Mutating a nanobody against an HD domain-containing protein

The target was an HD domain-containing protein from Bacillota, possibly a single domain of it: MDDSSYSRQQLDDLFLKMIAYYAGDPKRIQHFTKVHSYARIIGVGEEMDAASLFILEAAAYTHDIGIKPAEEKYGSSDGKLQEQEGPIVAQKMLSELGFENYIIDRICYLIGHHHTYDNVEGLDYQVLIEADFLVNLYEDDINRNGIESAYKNIFRTDTGKRIFEEMFFGESEKS

The starting binder was a nanobody of 113 residues: DVQLQASGGGSVQAGGSLRLSCVASQNVDSFRLIGWYRQVPGSQRERVALILGLVEDYAGSVEGRFTISRDNAKNSIYLQMNNLKPEDSAVYYCRAGDNPSYWGQGTQVTVSS

Folding the sequences together gives this model.
């Protein structure tokens, strides 16, 4: 029996659970769907092992889970409040879906640090940040100077950089 | 609920400077996105300056003249506007957050030639 087979069903169940969690918010649902797609393809391109890739894909779906409780409890979606509240909700959701504890611990760590860009430890963490920025740079309509700054300051993986260059620079601006 | 109060607008001659301030009712230092936008009557609201994470971004028409900053101790977002031009005349709005977003009420900037 193949663990990656089993893991795919858990990811699909998580995706459906996250859609229900953000029911009525298609902009949010589109956002974490796109982040997941970029995170997965960057993680594959960086040759991440199966466990790390599974953690990354699950974290990509759930990284913004803290927005809702932060708004409900504090009237704010400040990044620190999201990092505080997100792991609490994610722990419960992932446990109910049958994720193993050590996997849940890493996913919750990523959720609790997803707005922290210094001292990034682990390839899963770096890829999540890159995937989130690929989506946010477009969704927030960032101009050329902001695009160039993000490339220089945020992106580190070969695969993430290649995707970034194709999306935002074209061939003439590759470095 | 985060409430933003914008101020610092006014009338100034071309070539002058203004500093816009936006005071938040709650801590905004960890918002992934903060920014300033502007709107003239009959036009869409236009992005002027943003900070996204560690990334600063400016509209081409203001690059080199405007600077966005924040002071986390004062829960404040600033826009320093130098070498102002008549085409900079607009209502300026501060923003915190990206989804959801919180907006200031606006402050009028009028630049006379």

Residues are numbered sequentially along each chain, without an antibody numbering scheme. All structures and binding outcomes here were computed rather than measured.

The site spanned helices and loops rich in acidic residues. The binder's CDR1 lay along target Ser77 to Lys80 and reached His115 and Asp132. CDR2 covered a largely hydrophobic patch around target Tyr117, Phe133 and Ile142, together with the stretch from Asn143 to Gly146. CDR3 faced target Arg28 and Glu71. Each mutant was built on the incumbent, the best design so far, and compared with it.

1. When Ser30→Asn/Arg32→Leu went into the binder, predicted affinity fell. In CDR1, Ser30 had rested against target Gly79 and Lys80, while Arg32 hydrogen-bonded to target His115 and formed a salt bridge with Asp132. The mutant could not be placed reliably, but leucine's inability to make those polar bonds was a plausible cause.

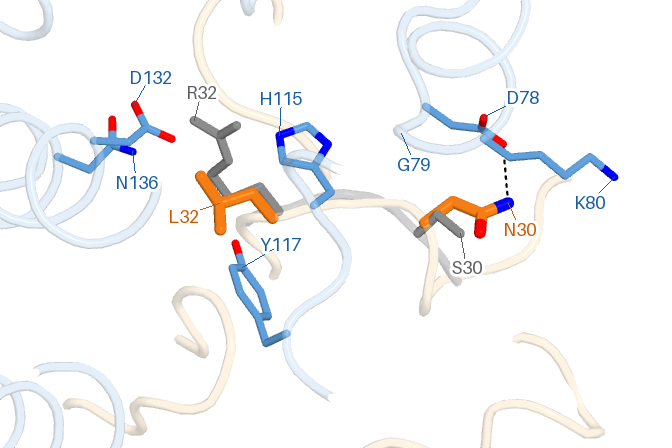
Ser30→Asn/Arg32→Leu near target Gly79, His115 and Asp132, with old side chains gray, new ones orange and target residues blue. Here and below, any dashes link polar atoms that lie close in one sampled model; the text follows the consensus of the predictions, so the two can differ.

2. Taken together, Asp29→His/Asp57→Arg/Tyr58→Leu appeared to disfavor modelled binding. Replacing Asp29 removed a like charge beside target Asp78. However, Asp57 in CDR2 had hydrogen-bonded to target Asn143 and the Gly146 backbone, a niche that probably suited a long cation poorly. Tyr58 had bonded through its backbone. No dependable structure emerged to separate these effects.

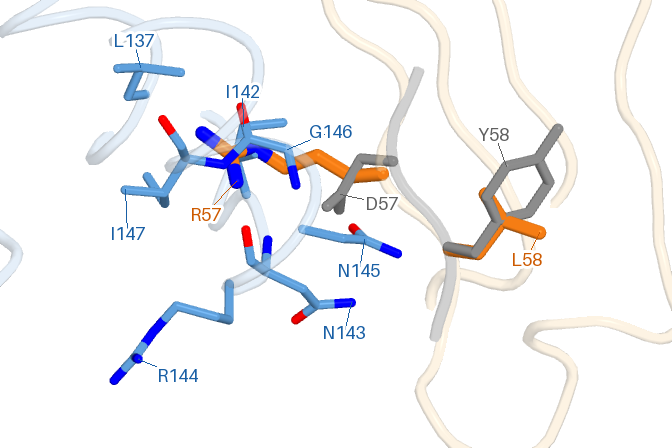
Asp57→Arg/Tyr58→Leu beside target Ile142, Asn143, Asn145 and Gly146.

3. All told, the Arg32→Thr/Leu54→Met/Asp57→Tyr mutant was predicted to bind more weakly. Leu54 had leaned on target Tyr117 and Ile154, and methionine kept its hydrophobic character. Losing the charged groups of Arg32 and Asp57 seemed the likelier cost, although the new contacts were uncertain.

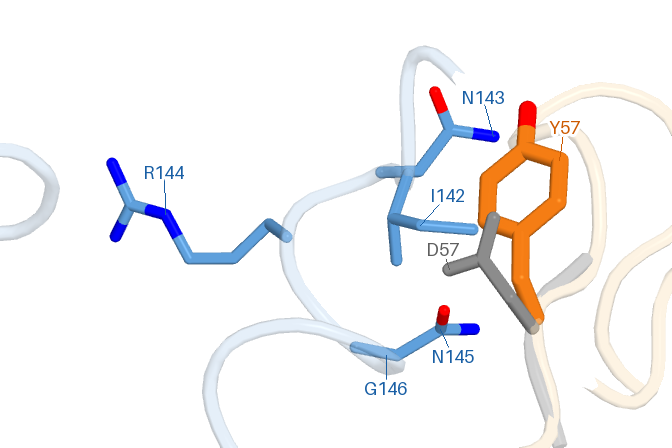
Asp57→Tyr along target Ile142 to Gly146.

4. Relative to the incumbent, Arg32→Gly/Leu52→His made a poorer predicted binder, with no clear binding geometry. Glycine deleted the side chain that had reached target Asp132. Histidine introduced a polar ring where Leu52 had nestled among target Phe133, Asn136 and Ile142. Either change could have been responsible.

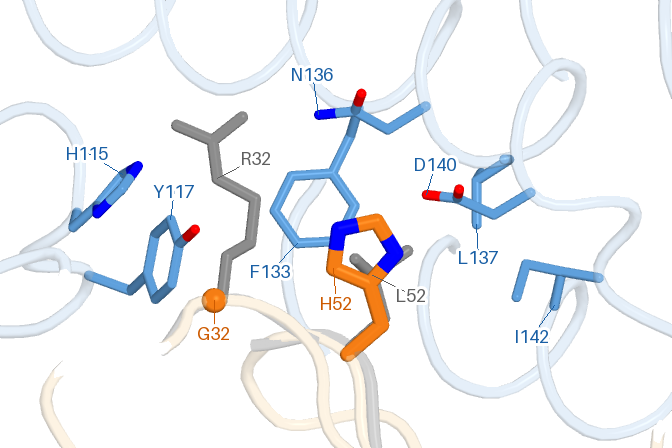
Arg32→Gly/Leu52→His with target His115, Phe133, Asn136 and Ile142.

5. With Val28→Ile/Leu33→Phe/Leu52→Val in the binder, computed affinity dropped. Val28 had only grazed target Asp78, and Leu33 had lain against target Asp140. All the replacements were hydrophobic, which pointed to shape: valine may have fallen short of target Phe133, or phenylalanine crowded its neighbors. The model was too uncertain to tell.

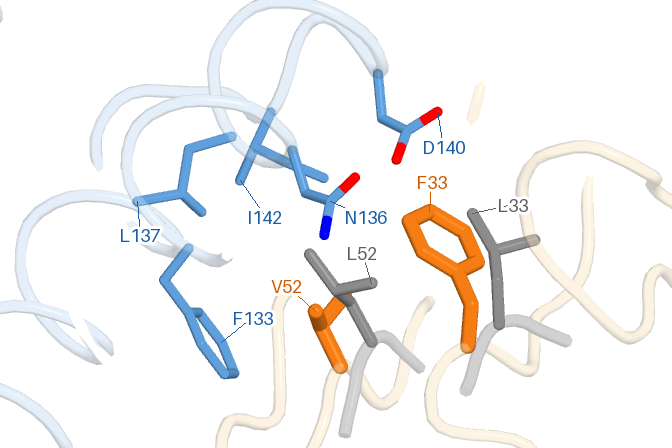
Leu33→Phe/Leu52→Val near target Phe133, Asp140 and Ile142.

6. As a pair, Asp57→Met/Tyr102→Thr appeared to weaken predicted binding, and the starting design remained the incumbent. Methionine lacked the carboxylate that had engaged target Asn143. In CDR3, threonine was probably too short to copy Tyr102's hydrogen bonds to target Glu71 and the Ser77 backbone. The mutant's placement was unresolved.

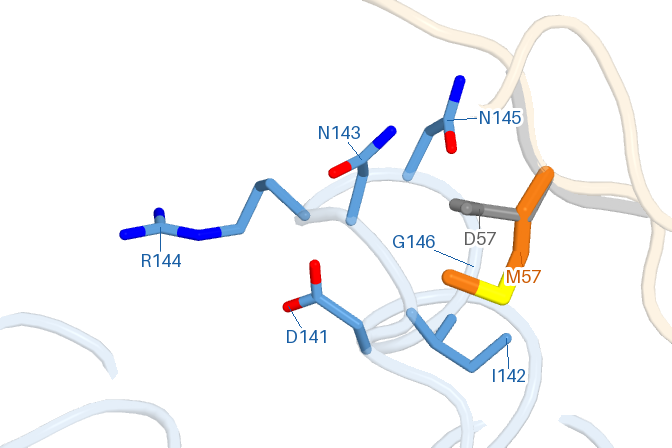
Asp57→Met beside target Ile142, Asn143 and Gly146.

7. Overall, the Leu54→Val/Pro100→Arg mutant was predicted to bind more strongly, and it became the incumbent. Val54 kept contact with target Tyr117 but gave up Ile154. Arg100 only brushed target Glu71, whereas proline had packed against it and Ser77. These local changes did not explain the gain.

   The binder may instead have settled differently. Its Arg32 gained a salt bridge to target Asp140, its Val55 reached Phe133, and its Ser30 bonded to the Lys80 backbone, while its N-terminus released target Gly75 and Ser76.

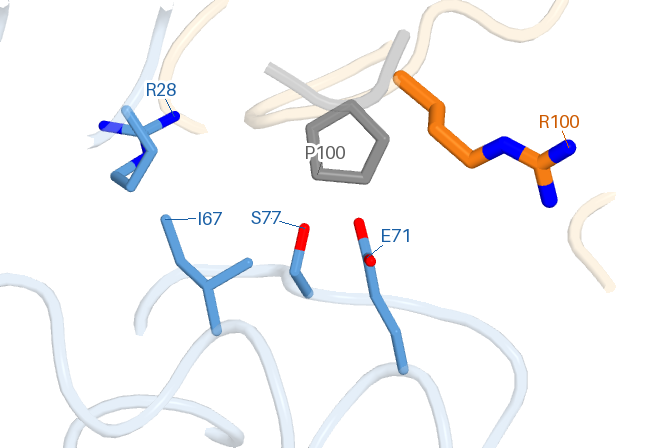
Pro100→Arg with target Arg28, Ile67, Glu71 and Ser77.

8. Against the new incumbent, Val55→Asn/Arg100→Lys gave a far poorer predicted binder that lacked a reliable pose. Val55 had sat against target Phe133, Gly146 and Ala150, a surface offering little to a polar amide. That mismatch seemed more important than exchanging cations at the lightly engaged position 100, though neither mutation was tested alone.

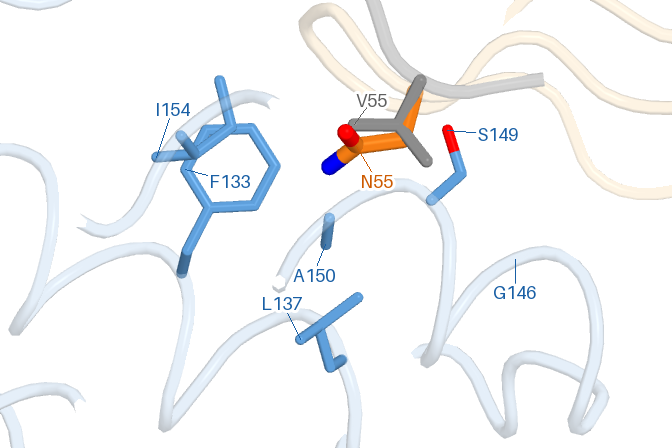
Val55→Asn facing target Phe133, Gly146 and Ala150.

9. When Asp57→Val/Arg100→Tyr was introduced, predicted affinity fell sharply. Valine's side chain could not reproduce Asp57's hydrogen bonds to target Asn143 and Gly146, and tyrosine removed a positive charge near target Glu71. Both losses may have mattered, but there was no trustworthy complex to inspect.

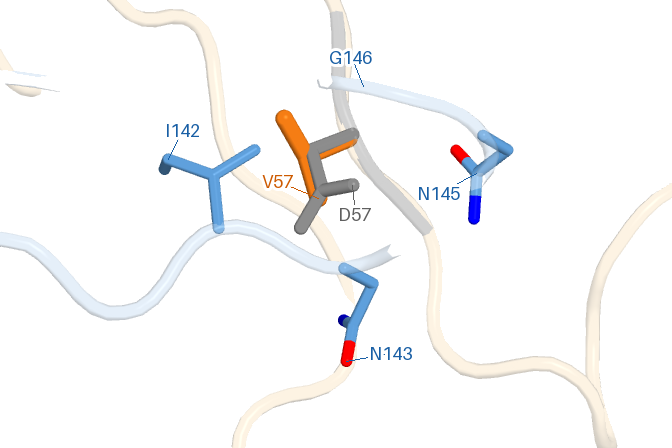
Asp57→Val next to target Ile142, Asn143 and Gly146.

10. Taken together, Asp98→Thr/Asn99→Gln appeared to disfavor modelled binding strongly. In CDR3, Asp98 had hydrogen-bonded to target Gln82, and Asn99 to target Arg28 and Glu71. The replacements were still polar, but hydrogen bonds depend on distance and direction, so altered reach or the lost charge may have disrupted them. The new arrangement remained unclear.

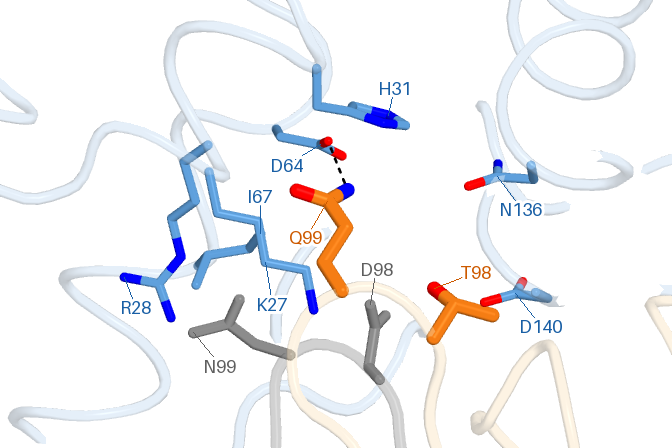
Asp98→Thr/Asn99→Gln among target Arg28, Asp64 and Ile67.

11. All told, the Asn99→Tyr/Arg100→Lys mutant was computed to bind more weakly. Tyr99 lay against target Asp25, Arg28 and Ile67 and hydrogen-bonded to Asp25, but gave up asparagine's bonds to Arg28 and Glu71. Lys100 made only glancing contact. The exchange apparently cost more than it returned, even though binder Tyr102 picked up a bond to target Glu71.

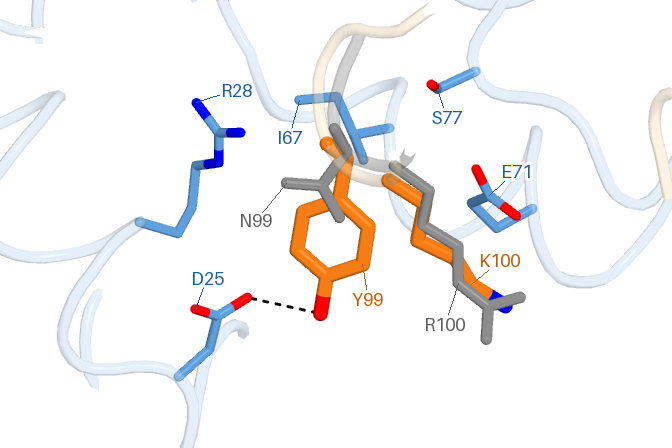
Asn99→Tyr/Arg100→Lys near target Asp25, Arg28 and Glu71.

12. Relative to the incumbent, Ser30→Thr/Leu33→Ile/Asn99→Asp made a better predicted binder, and all three mutations were carried forward. Thr30 kept serine's bonds to the target backbone and added hydrogen bonds to Asp78 and Gly79. Ile33, like leucine before it, scarcely met target Asp140. Asp99 traded asparagine's hydrogen bonds for a salt bridge with target Arg28, despite the nearby negative charge of Asp25.

    Elsewhere, binder Phe31 gained contact with target Ser77, and binder Tyr102 bonded to Glu71. A better-anchored CDR1 and the new charge pair could both have contributed.

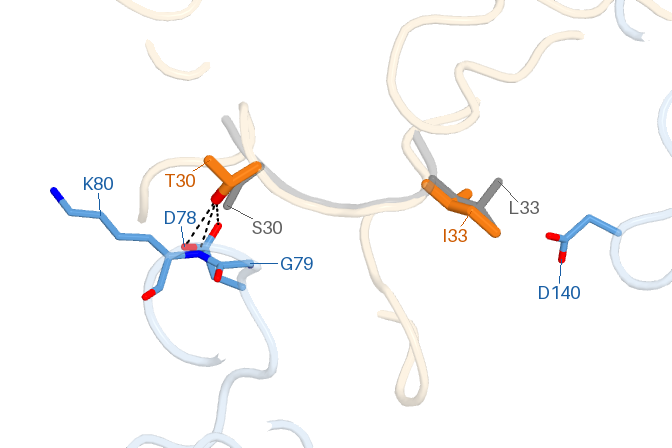
Ser30→Thr/Leu33→Ile with target Asp78, Gly79, Lys80 and Asp140.

13. Once Thr30→Ser/Gly97→Lys was put into the binder, predicted affinity dropped steeply. Lys97 formed a salt bridge with target Asp140 where glycine had made no lasting contact. However, Ser30 lacked threonine's side-chain hydrogen bonds along target Asp78 to Lys80, binder Phe31 left Ser77, and binder Arg32 lost its bond to Asn136. The added bridge seemingly could not pay for a loosened CDR1, which either mutation might have caused.

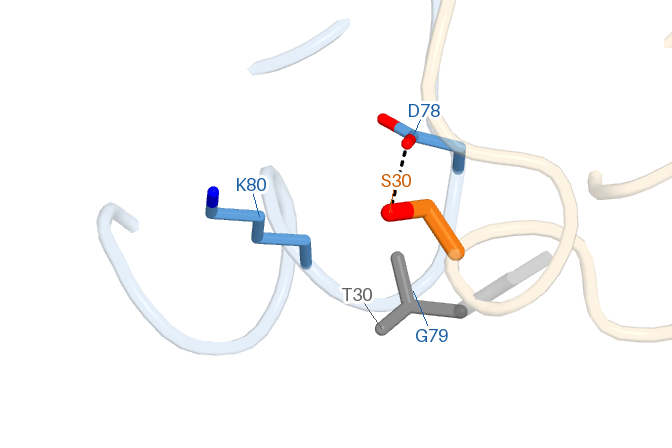
Thr30→Ser beside target Asp78, Gly79 and Lys80.

14. In combination, Leu52→Ile/Ala59→Ser appeared highly unfavorable to computed binding and left the pose undetermined. Ala59 had hardly reached target Asn143, whereas Leu52 had fitted against target Phe133, Asn136 and Ile142. Isoleucine branches closer to the backbone than leucine, which may have spoiled that fit despite their equal size.

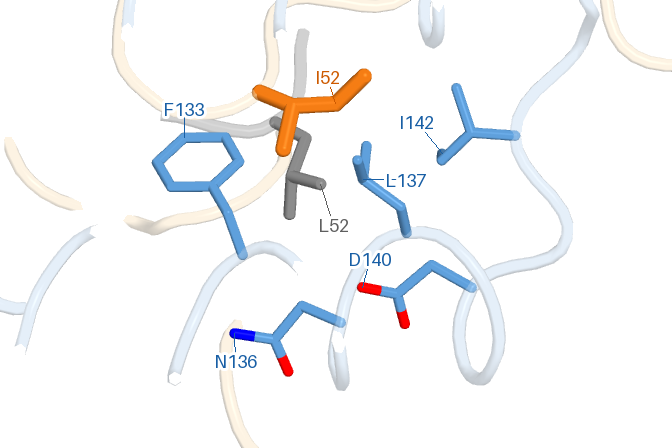
Leu52→Ile against target Phe133, Asn136 and Ile142.

15. Overall, the Arg32→Asn/Val55→Ile mutant was expected to bind far more weakly. Arg32 had touched target His115, bonded to Asn136 and paired with Asp140, a role requiring length and charge that asparagine lacked. Isoleucine may also have been too bulky beside target Gly146 and Ala150. No convincing complex was available to check either idea.

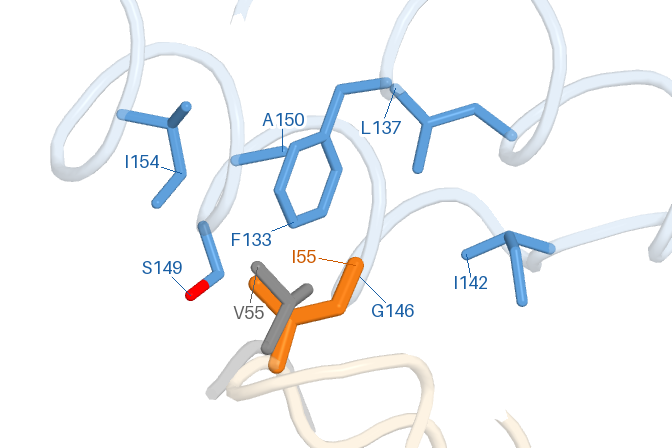
Val55→Ile near target Phe133, Gly146, Ala150 and Ile154.

16. Compared with the incumbent, Gly53→Tyr/Asp98→Glu made a better predicted binder, which took its place. Gly53 had only skimmed target Tyr117, but tyrosine spread across His115, Tyr117, Asp132 and Phe133 and hydrogen-bonded to Asp132.

    Glu98 retained the bond to target Gln82 and remained near the like-charged Asp64, while its longer chain added a salt bridge to Arg28 and packing against Ile67 and Ser77. Target His115 lost contact with binder Arg32 but bonded to the Thr30 backbone. Both mutations plausibly helped by reaching unused surface.

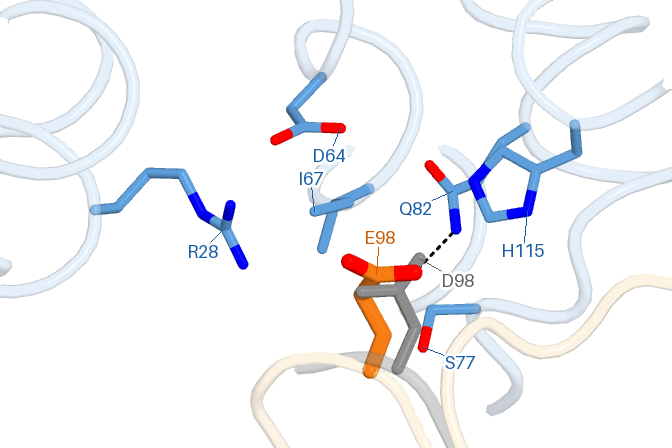
Asp98→Glu among target Arg28, Asp64, Ile67 and Gln82.

17. When Asp29→Glu/Tyr53→Ile entered the binder, modelled affinity fell greatly. Glu29 no longer sat near target Asp78 and found no stable partner. Ile53 still touched target Tyr117 and Phe133 but lost His115 and Asp132, and binder Thr30's bond to His115 disappeared. This suggested that hydrophobicity alone could not replace tyrosine's broad ring and hydroxyl.

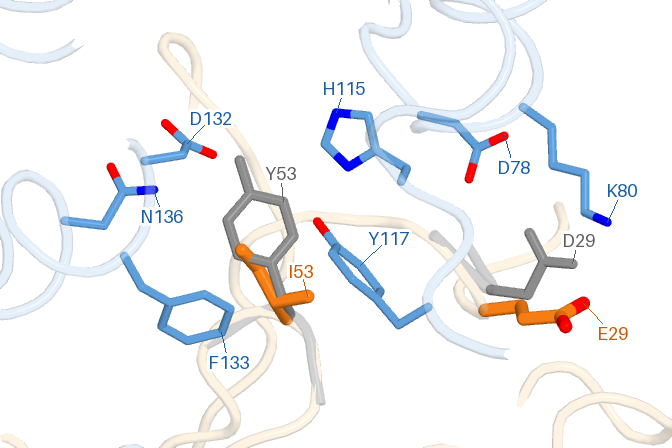
Asp29→Glu/Tyr53→Ile with target Asp78, His115, Tyr117 and Asp132.

18. Taken as a set, Leu52→Met/Val55→Ala/Asp57→Glu appeared to impair predicted binding severely. Leu52 and Val55 had together covered target Phe133, Leu137, Ile142, Ala150 and Ile154. Methionine was more flexible, alanine smaller, and glutamate longer than the aspartate that had fitted target Asn143. Although the new contacts could not be established, preserving chemical class was apparently insufficient here.

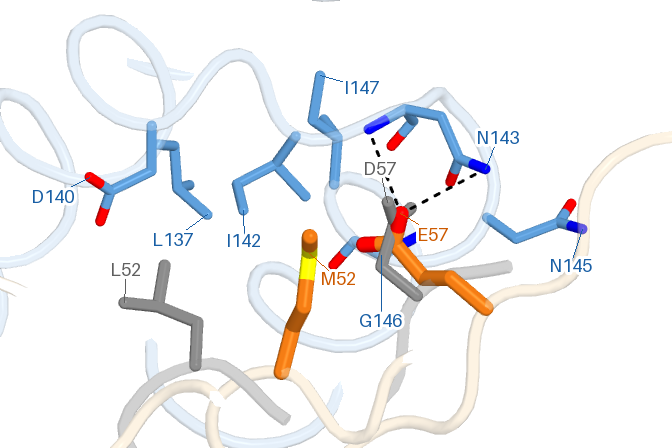
Leu52→Met/Asp57→Glu beside target Leu137, Ile142 and Asn143.

The best design was mutant 16, predicted to bind far better than the start. It carried Ser30→Thr/Leu33→Ile/Gly53→Tyr/Leu54→Val/Asp98→Glu/Asn99→Asp/Pro100→Arg.

Its sequence was: DVQLQASGGGSVQAGGSLRLSCVASQNVDTFRIIGWYRQVPGSQRERVALILYVVEDYAGSVEGRFTISRDNAKNSIYLQMNNLKPEDSAVYYCRAGEDRSYWGQGTQVTVSS

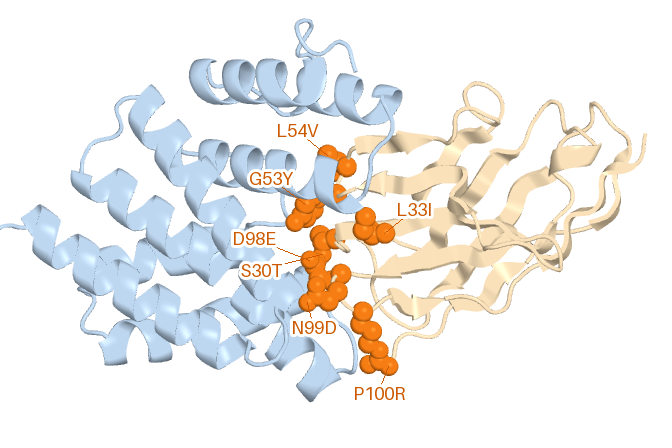
The final complex, with the target pale blue, the binder pale orange and side chains that differ from the start as orange spheres.

Against this target, the predictions favored a closely fitted CDR2: Leu52 and Val55 on the hydrophobic patch around target Phe133, an aromatic Tyr53 whose hydroxyl could reach Asp132, and a short Asp57 bonding to Asn143 and Gly146. In CDR1, they favored the small, hydroxyl-bearing Thr30 against the target backbone at Gly79 and Lys80, and a long, positive Arg32 at Asn136 and Asp140. In CDR3, the favored design placed acidic Glu98 and Asp99 around target Arg28, while Arg100 formed a salt bridge and Tyr102 a hydrogen bond with target Glu71.

The predictions argued against replacing binder Arg32, Leu52, Val55 or Asp57, since every mutant that did so fared worse, including those with conservative CDR2 substitutions. Because mutations always came in groups, these preferences remain inferences. Broadly, the favored designs added contacts while keeping those anchoring residues in place.